Interviewer: Which surface of the target does the binder cover? The target is a DUF1795 domain-containing protein from Rhodospirillales: MKVVSAFLAAMLLATSVAQAQDVKLGADFGPEGWGYRINYPVDWIKVEPTDYSVVFSGREGTAAYNTTVSIQNVHTQDSKDKPAAVMGEMARLEGRMQDQTSGLEVLTRHPFVYEKGGVKITGGQMVAEFSRRGDEFRQWIVILPRPKAPVLHVWIFTGPAEDFPQALPTARAMLESLTIKGE

The starting design is a 69-residue minibinder: MSELERELEELIEALEKSPEFAGDPEAYERAKRQVRRAFRELERLVNGSEVMTLLKKIVFYFFLGFPPP

This is the structural model for those sequences.
Amino acid sequence: MKVVSAFLAAMLLATSVAQAQDVKLGADFGPEGWGYRINYPVDWIKVEPTDYSVVFSGREGTAAYNTTVSIQNVHTQDSKDKPAAVMGEMARLEGRMQDQTSGLEVLTRHPFVYEKGGVKITGGQMVAEFSRRGDEFRQWIVILPRPKAPVLHVWIFTGPAEDFPQALPTARAMLESLTIKGE
Amino acid sequence: MSELERELEELIEALEKSPEFAGDPEAYERAKRQVRRAFRELERLVNGSEVMTLLKKIVFYFFLGFPPP
Repeated sequence: MKVVSAFLAAMLLATSVAQAQDVKLGADFGPEGWGYRINYPVDWIKVEPTDYSVVFSGREGTAAYNTTVSIQNVHTQDSKDKPAAVMGEMARLEGRMQDQTSGLEVLTRHPFVYEKGGVKITGGQMVAEFSRRGDEFRQWIVILPRPKAPVLHVWIFTGPAEDFPQALPTARAMLESLTIKGE
Repeated sequence: MSELERELEELIEALEKSPEFAGDPEAYERAKRQVRRAFRELERLVNGSEVMTLLKKIVFYFFLGFPPP
């Protein structure tokens, strides 16, 4: 089924890029010391449940209500081997999904290349689908290592599978607005 | 105890049963503080009927990695 998975990934990437360029993000988030800056829609809720983590969620009565975008800084012990740290954290997240949901299916796995302002980062991405209590959910995980610190930036877009395509252009625009500090 | 506070405590009790915290009481205590922090932030941002819906979404999507019950 590699051909089907590659087709789905290509369709998602191509469609989302075109639609993301039409989405307006009027608010920004980039506290000093967090290592990144990201934009988000002004009418979304922003909550910081922990230090160095943030969750963005659409409001009740909007198309994005059932979805979230989150970013968490994850400290690593593998600061000299960035690919290993990325693979390890991705495997940890997949294992958690496997243990706590049913019907887990990984739709795509790819590297994720970030290149902005002279900073080039190779991370990883995964799109997975799973069931809980009769409903299907989809999650897009992107992990980007900060170049000169033992920190991974873990960006996750989650929602019901039926709502995921409608919210995807906004989530992709948010991801495309993400700026990682090279230092 | 208000209805929101009762729902919060029920959510926190359900969190204790998560495999993420098995054998790690310090992780559970940290998670409780973090969930209460998110609850207080949401109380300032949204009306009461939306607080628990958003909090459950944050707890399960962000902390536990799976959708809310």

Designer: It covers a face of strands, including target V47, V55 and T68, bordered by loops and a helix carrying R96. The binder mainly uses its second and third helices and its tail. All structures and binding effects here are computed, not measured.

Interviewer: What does the first candidate, Q34Y, do?

Designer: Predicted binding is reduced. Binder Q34, in helix 2, rests against target T50. With tyrosine, the model cannot place the binder reliably, so the ring may be a poor fit beside that loop.

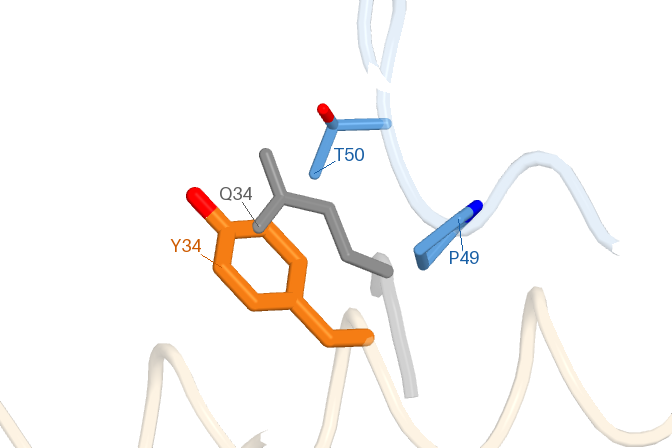
Q34Y near target P49 and T50, with the old side chain gray, the new one orange and target residues blue. In every panel, a dashed line is a polar contact in that particular model; some don't hold up in repeat predictions, and the text doesn't count them.

Interviewer: And G65N?

Designer: Predicted binding is greatly improved. The glycine, in helix 3, only grazes the target. Asparagine reaches target L93 and I156 and hydrogen-bonds to Q139, while its backbone bonds to R92. Binder F60 also gains a backbone bond to target R132. A small polar side chain plausibly fills unused space while finding a bonding partner. This becomes the parent sequence.

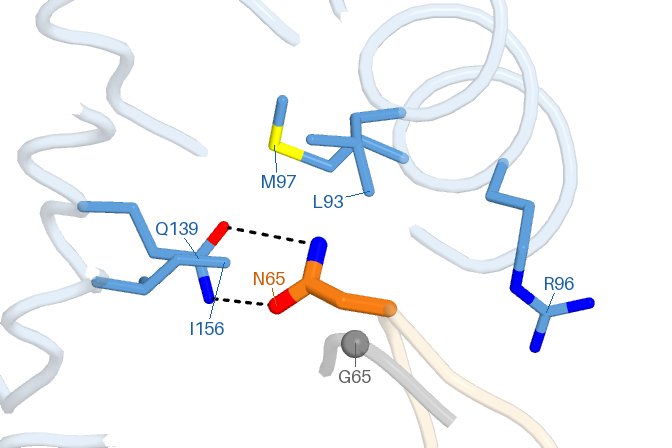
G65N with target L93, R96, Q139 and I156.

Interviewer: What about Y61F?

Designer: It reduces predicted binding. Binder Y61, in helix 3, lies against target T67, T68, F137, T158 and G159 and hydrogen-bonds to the backbone of N66. Phenylalanine keeps most of that packing but loses the bond and T67, suggesting that the hydroxyl helps in this setting.

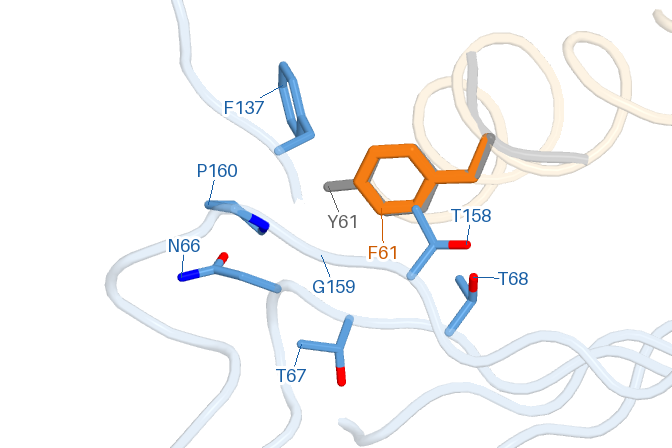
Y61F with target N66, T68, F137 and T158.

Interviewer: How does E50K fare?

Designer: Predicted binding is sharply reduced. Binder E50, early in helix 3, forms a salt bridge with target R59 and bonds to the backbone of E60, despite that residue's like charge. Lysine yields no dependable complex, probably because it replaces attraction to R59 with repulsion.

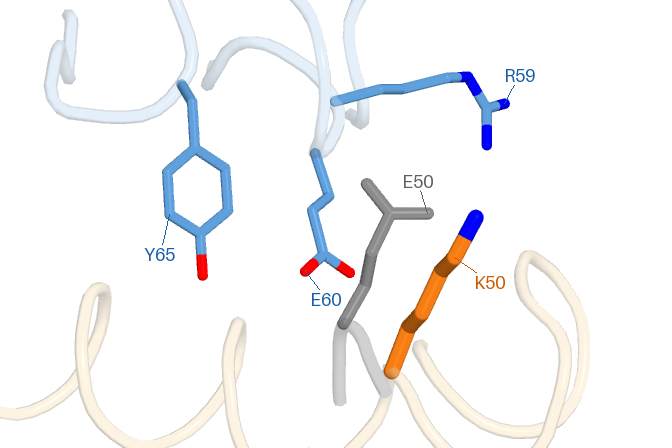
E50K with target R59, E60 and Y65.

Interviewer: What happens with L54M/L64F/N65P?

Designer: Predicted binding is much reduced. In helix 3, M54 keeps target I45 and adds S57, while F64 trades packing against Q100, T101 and F130 for R132. P65 loses the asparagine's bonds and packing. Proline cannot donate hydrogen bonds and strains helices, making it a suspect, though the mutations are not separated.

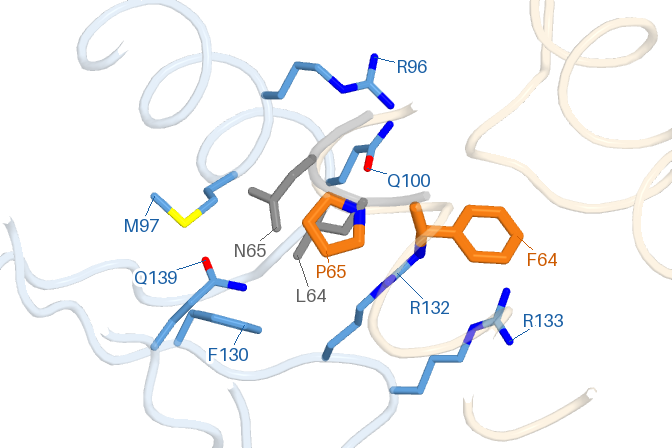
L64F and N65P with target R96, Q100, R132 and Q139.

Interviewer: And I58V/Y61A/L64M?

Designer: Here predicted binding is reduced. Among these helix 3 residues, V58 swaps target P49 for V55, M64 lets go of Q100, and A61 keeps only T68. Removing the ring's broad contact is a likely cost, but any of the three could contribute.

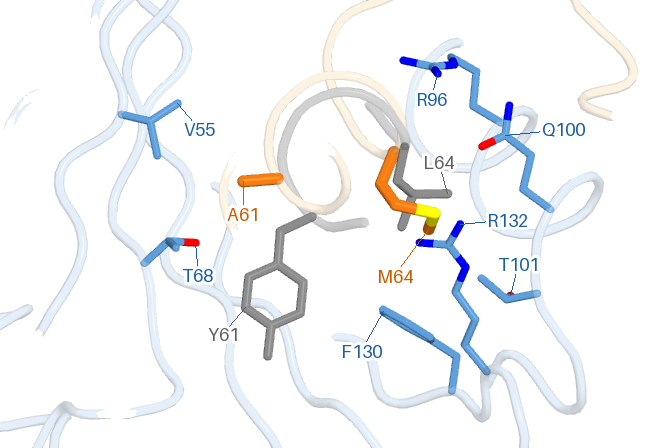
L64M and Y61A with target T68, R96, T101 and F130.

Interviewer: What does E41R/Y61S give?

Designer: A large reduction in predicted binding. Binder E41, in helix 2, only skims target V47 and E48, whereas arginine bonds to the E48 backbone. S61 retains just T158 of the tyrosine's partners. That again hints that position 61 needs bulk, without clearing the arginine.

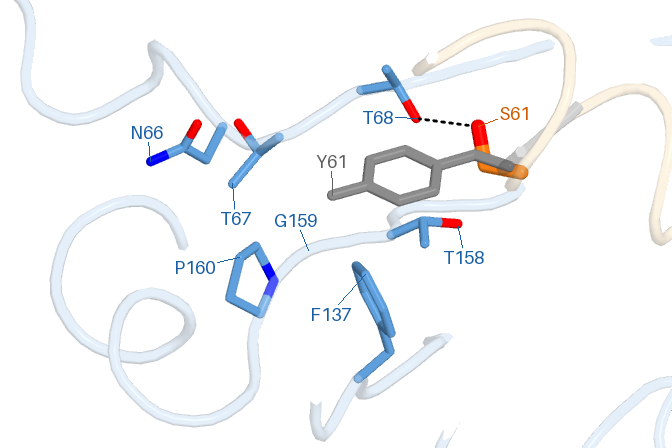
Y61S with target N66, T68, F137 and T158.

Interviewer: How about K57E/L64T?

Designer: Predicted binding is strongly reduced, and the binder's placement becomes uncertain. In the parent sequence, helix 3 residue K57 bonds to target S57 and the backbone of Y65, while L64 contacts Q100, T101 and F130. Glutamate cannot donate those bonds, and threonine offers less nonpolar surface. Either could matter.

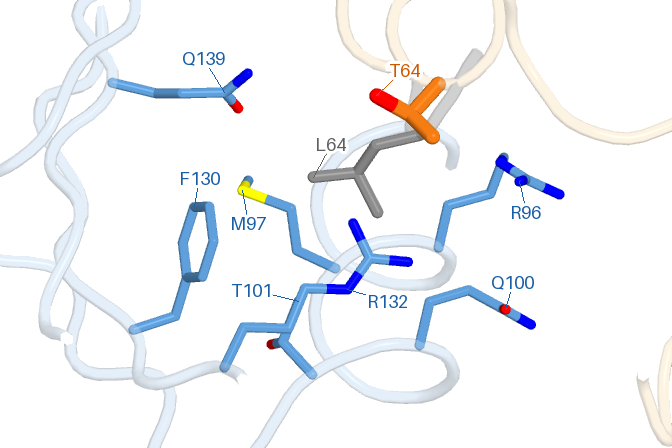
L64T laid onto the earlier design's pose, with target R96, Q100, T101 and F130.

Interviewer: What about S18A/P67V?

Designer: They leave predicted binding greatly reduced. Loop position 18 has no lasting target contact with either residue. In the tail, P67 leans on target R96, which valine only brushes, and binder F66 loses target I156. Proline's rigidity may position the tail, although an effect of S18A on the fold remains possible.

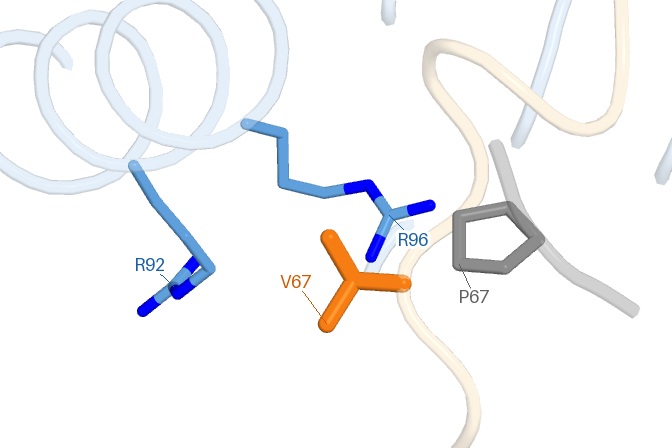
P67V near target R92 and R96, with the old binder laid onto the new pose.

Interviewer: And Q34L?

Designer: Predicted binding is reduced. Leucine keeps target T50 and adds P49, while target I45 switches partners from binder L54 to L45. The contacts do not explain the loss. Since tyrosine also fares worse, this edge position may prefer a flexible polar residue.

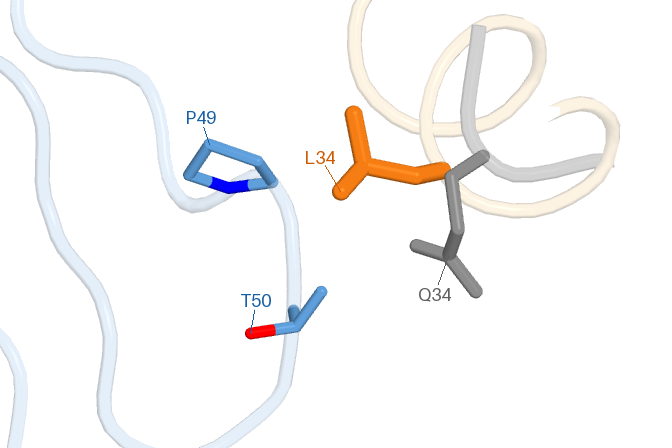
Q34L with target P49 and T50.

Interviewer: What comes of R37M/E41A/N65D?

Designer: Predicted binding is markedly reduced, with no trustworthy arrangement to inspect. Binder R37 and E41, in helix 2, touch the target only lightly in the parent sequence. Aspartate at 65 replaces the amide beside target L93 and I156 with a charge, which could be costly to bury. Its share is unknown.

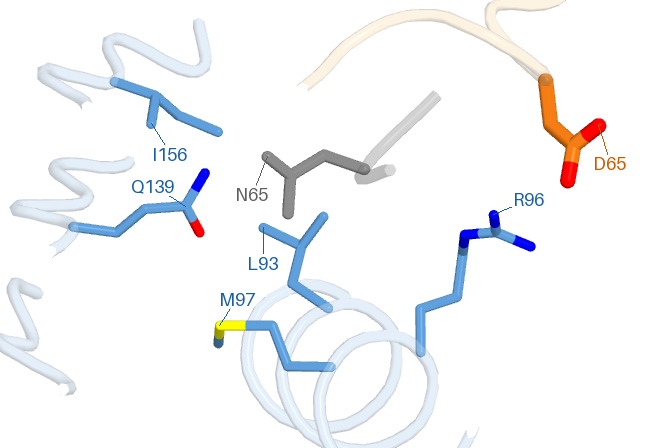
N65D laid onto the earlier design's pose, with target L93, Q139 and I156.

Interviewer: How does E20R/F66L do?

Designer: Predicted binding is heavily reduced. Binder loop residue E20 has a salt bridge with target R96, and arginine puts a like charge there instead. In the tail, F66 sits against target Q72, L93, V154 and I156, but leucine moves to Q100 and R132. Both repulsion and displaced packing are plausible causes.

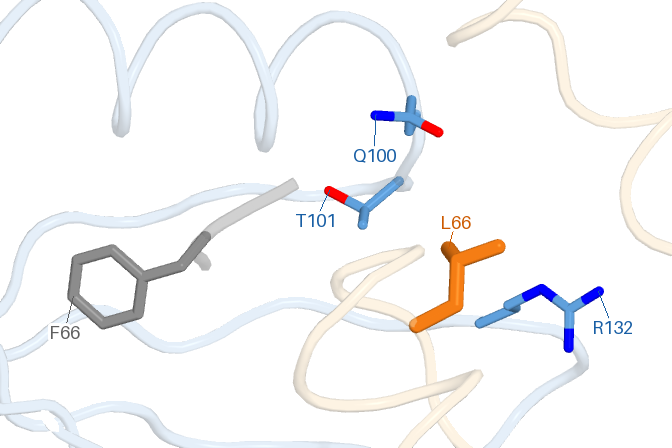
F66L near target Q100 and R132, with the old binder laid onto the new pose.

Interviewer: And F62L/F66W?

Designer: The reduction in predicted binding is large. Binder F62, in helix 3, spans target P49, S53, V55, S70 and Q72, whereas leucine reaches only P49. W66 merely grazes Q72. One side chain may be too small and the other too large, though neither is tested alone.

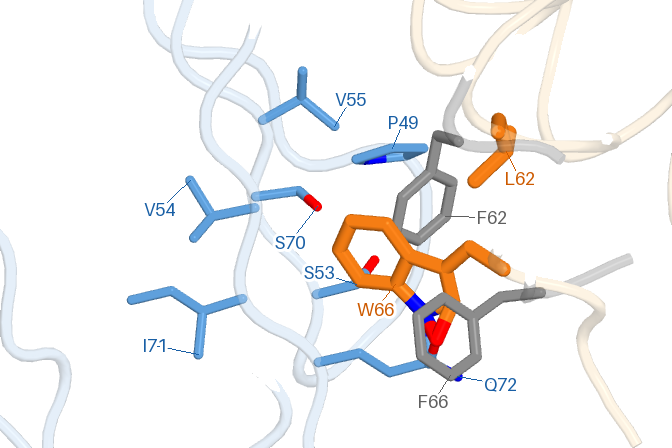
F66W and F62L with target P49, S53, V55, S70 and Q72.

Interviewer: What about E50Y/Y61F/F63Q?

Designer: Predicted binding is severely reduced, and no reliable binding geometry emerges. The helix 3 mutations remove the charge that pairs with target R59, the hydroxyl at 61, and the ring at 63, whose backbone bonds to target R96. Losing that charge would fit the E50K result, but is not isolated here.

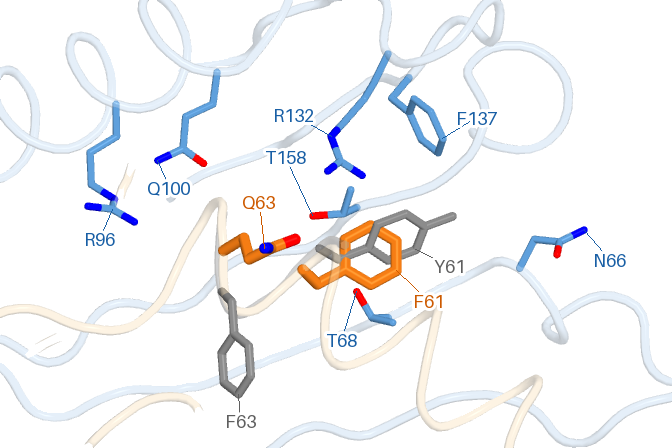
Y61F and F63Q with target N66, T68, R96 and F137.

Interviewer: What does E41R/L64W/F66Y do?

Designer: It reduces predicted binding. R41 bonds to the backbone of target E48, W64 adds M97 and a bond to Q100, and Y66 gains V74 and a bond to E89. However, Y66 leaves I156, and binder F63 loses its backbone bond to target R96. The contacts give no clear explanation, and extra hydrogen bonds need not pay for the water they displace.

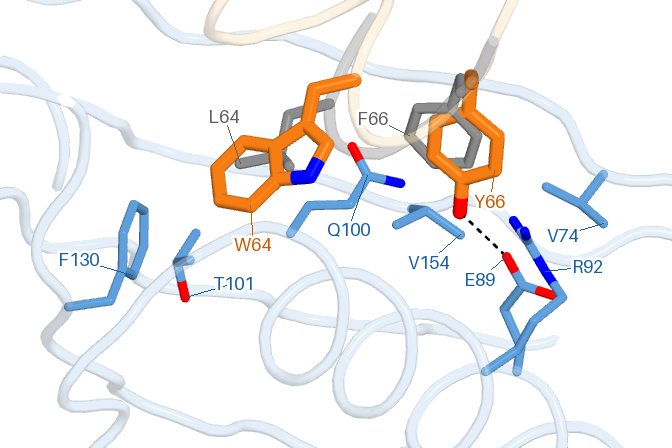
L64W and F66Y with target V74, E89, Q100 and F130.

Interviewer: And E41Q/Y61F/F63V?

Designer: Predicted binding is improved. Q41 settles against target V47 and E48 and bonds to the E48 backbone, perhaps more comfortably without a negative charge. F61 keeps most of the ring's packing but loses the bond to target N66, and V63 has no persistent contact. Because Y61F alone reduces predicted binding, the benefit probably involves E41Q, F63V or the combination. All three join G65N in the parent sequence.

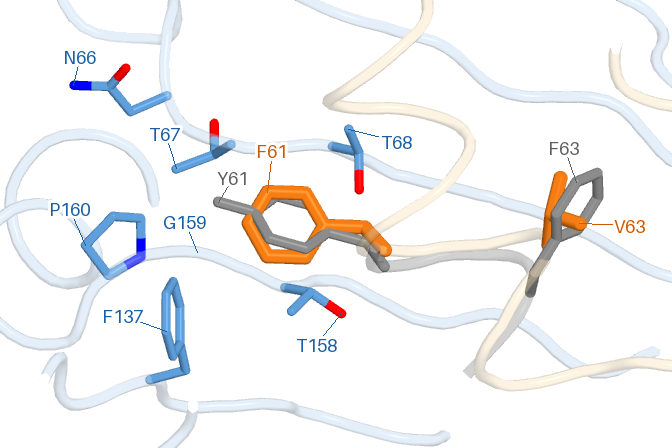
Y61F and F63V with target N66, T68, F137 and T158.

Interviewer: How does L45Q/L54Q fare?

Designer: It improves predicted binding. In helix 2, position 45 exchanges packing against target I45 for a bond to the backbone of K46. In helix 3, L54 makes only glancing contact, whereas Q54 lies against target I45 and Y65 and bonds to the G58 backbone. Glutamine seems to suit this rim, offering both carbon atoms for packing and an amide for exposed backbone. Both are kept, with neither credited alone.

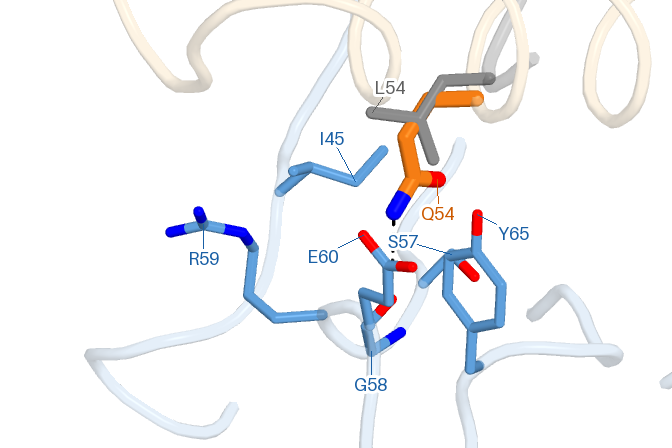
L54Q with target I45, G58 and Y65.

Interviewer: Which design is best overall?

Designer: That last candidate, carrying E41Q/L45Q/L54Q/Y61F/F63V/G65N. Its predicted binding is greatly improved over the start, and its interface is modelled with confidence: MSELERELEELIEALEKSPEFAGDPEAYERAKRQVRRAFRQLERQVNGSEVMTQLKKIVFFFVLNFPPP

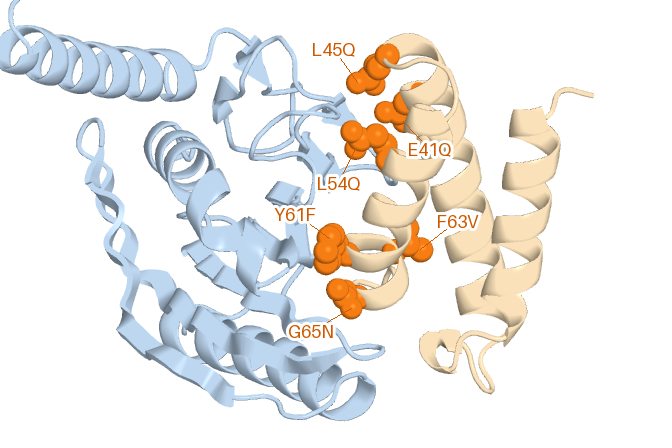
The final complex, with the target pale blue, the binder pale orange and side chains that differ from the start as orange spheres.

Interviewer: What does this target want from a binder?

Designer: The predictions favor a nonpolar center with aromatic rings: binder position 61 over target T68, F137 and T158, F62 over P49 and V55, and F66 against L93 and I156, with P67 alongside. They favor asparagine at binder 65, the clearest single gain, although its partners shift to target R96 and R132 in the final model.

Around the rim, they favor keeping binder E50 opposite target R59, K57 by target S57 and Y65, and E20 near the target's arginines. Glutamine is favored at binder 34 and, on evidence from combined mutations, at 41, 45 and 54, where it bonds to target backbone.

The predictions argue against lysine at binder 50 and tyrosine or leucine at 34. Less directly, they discourage reversing the charges at 20 and 57, shrinking the central rings, enlarging 64 and 66, or putting proline or aspartate at 65.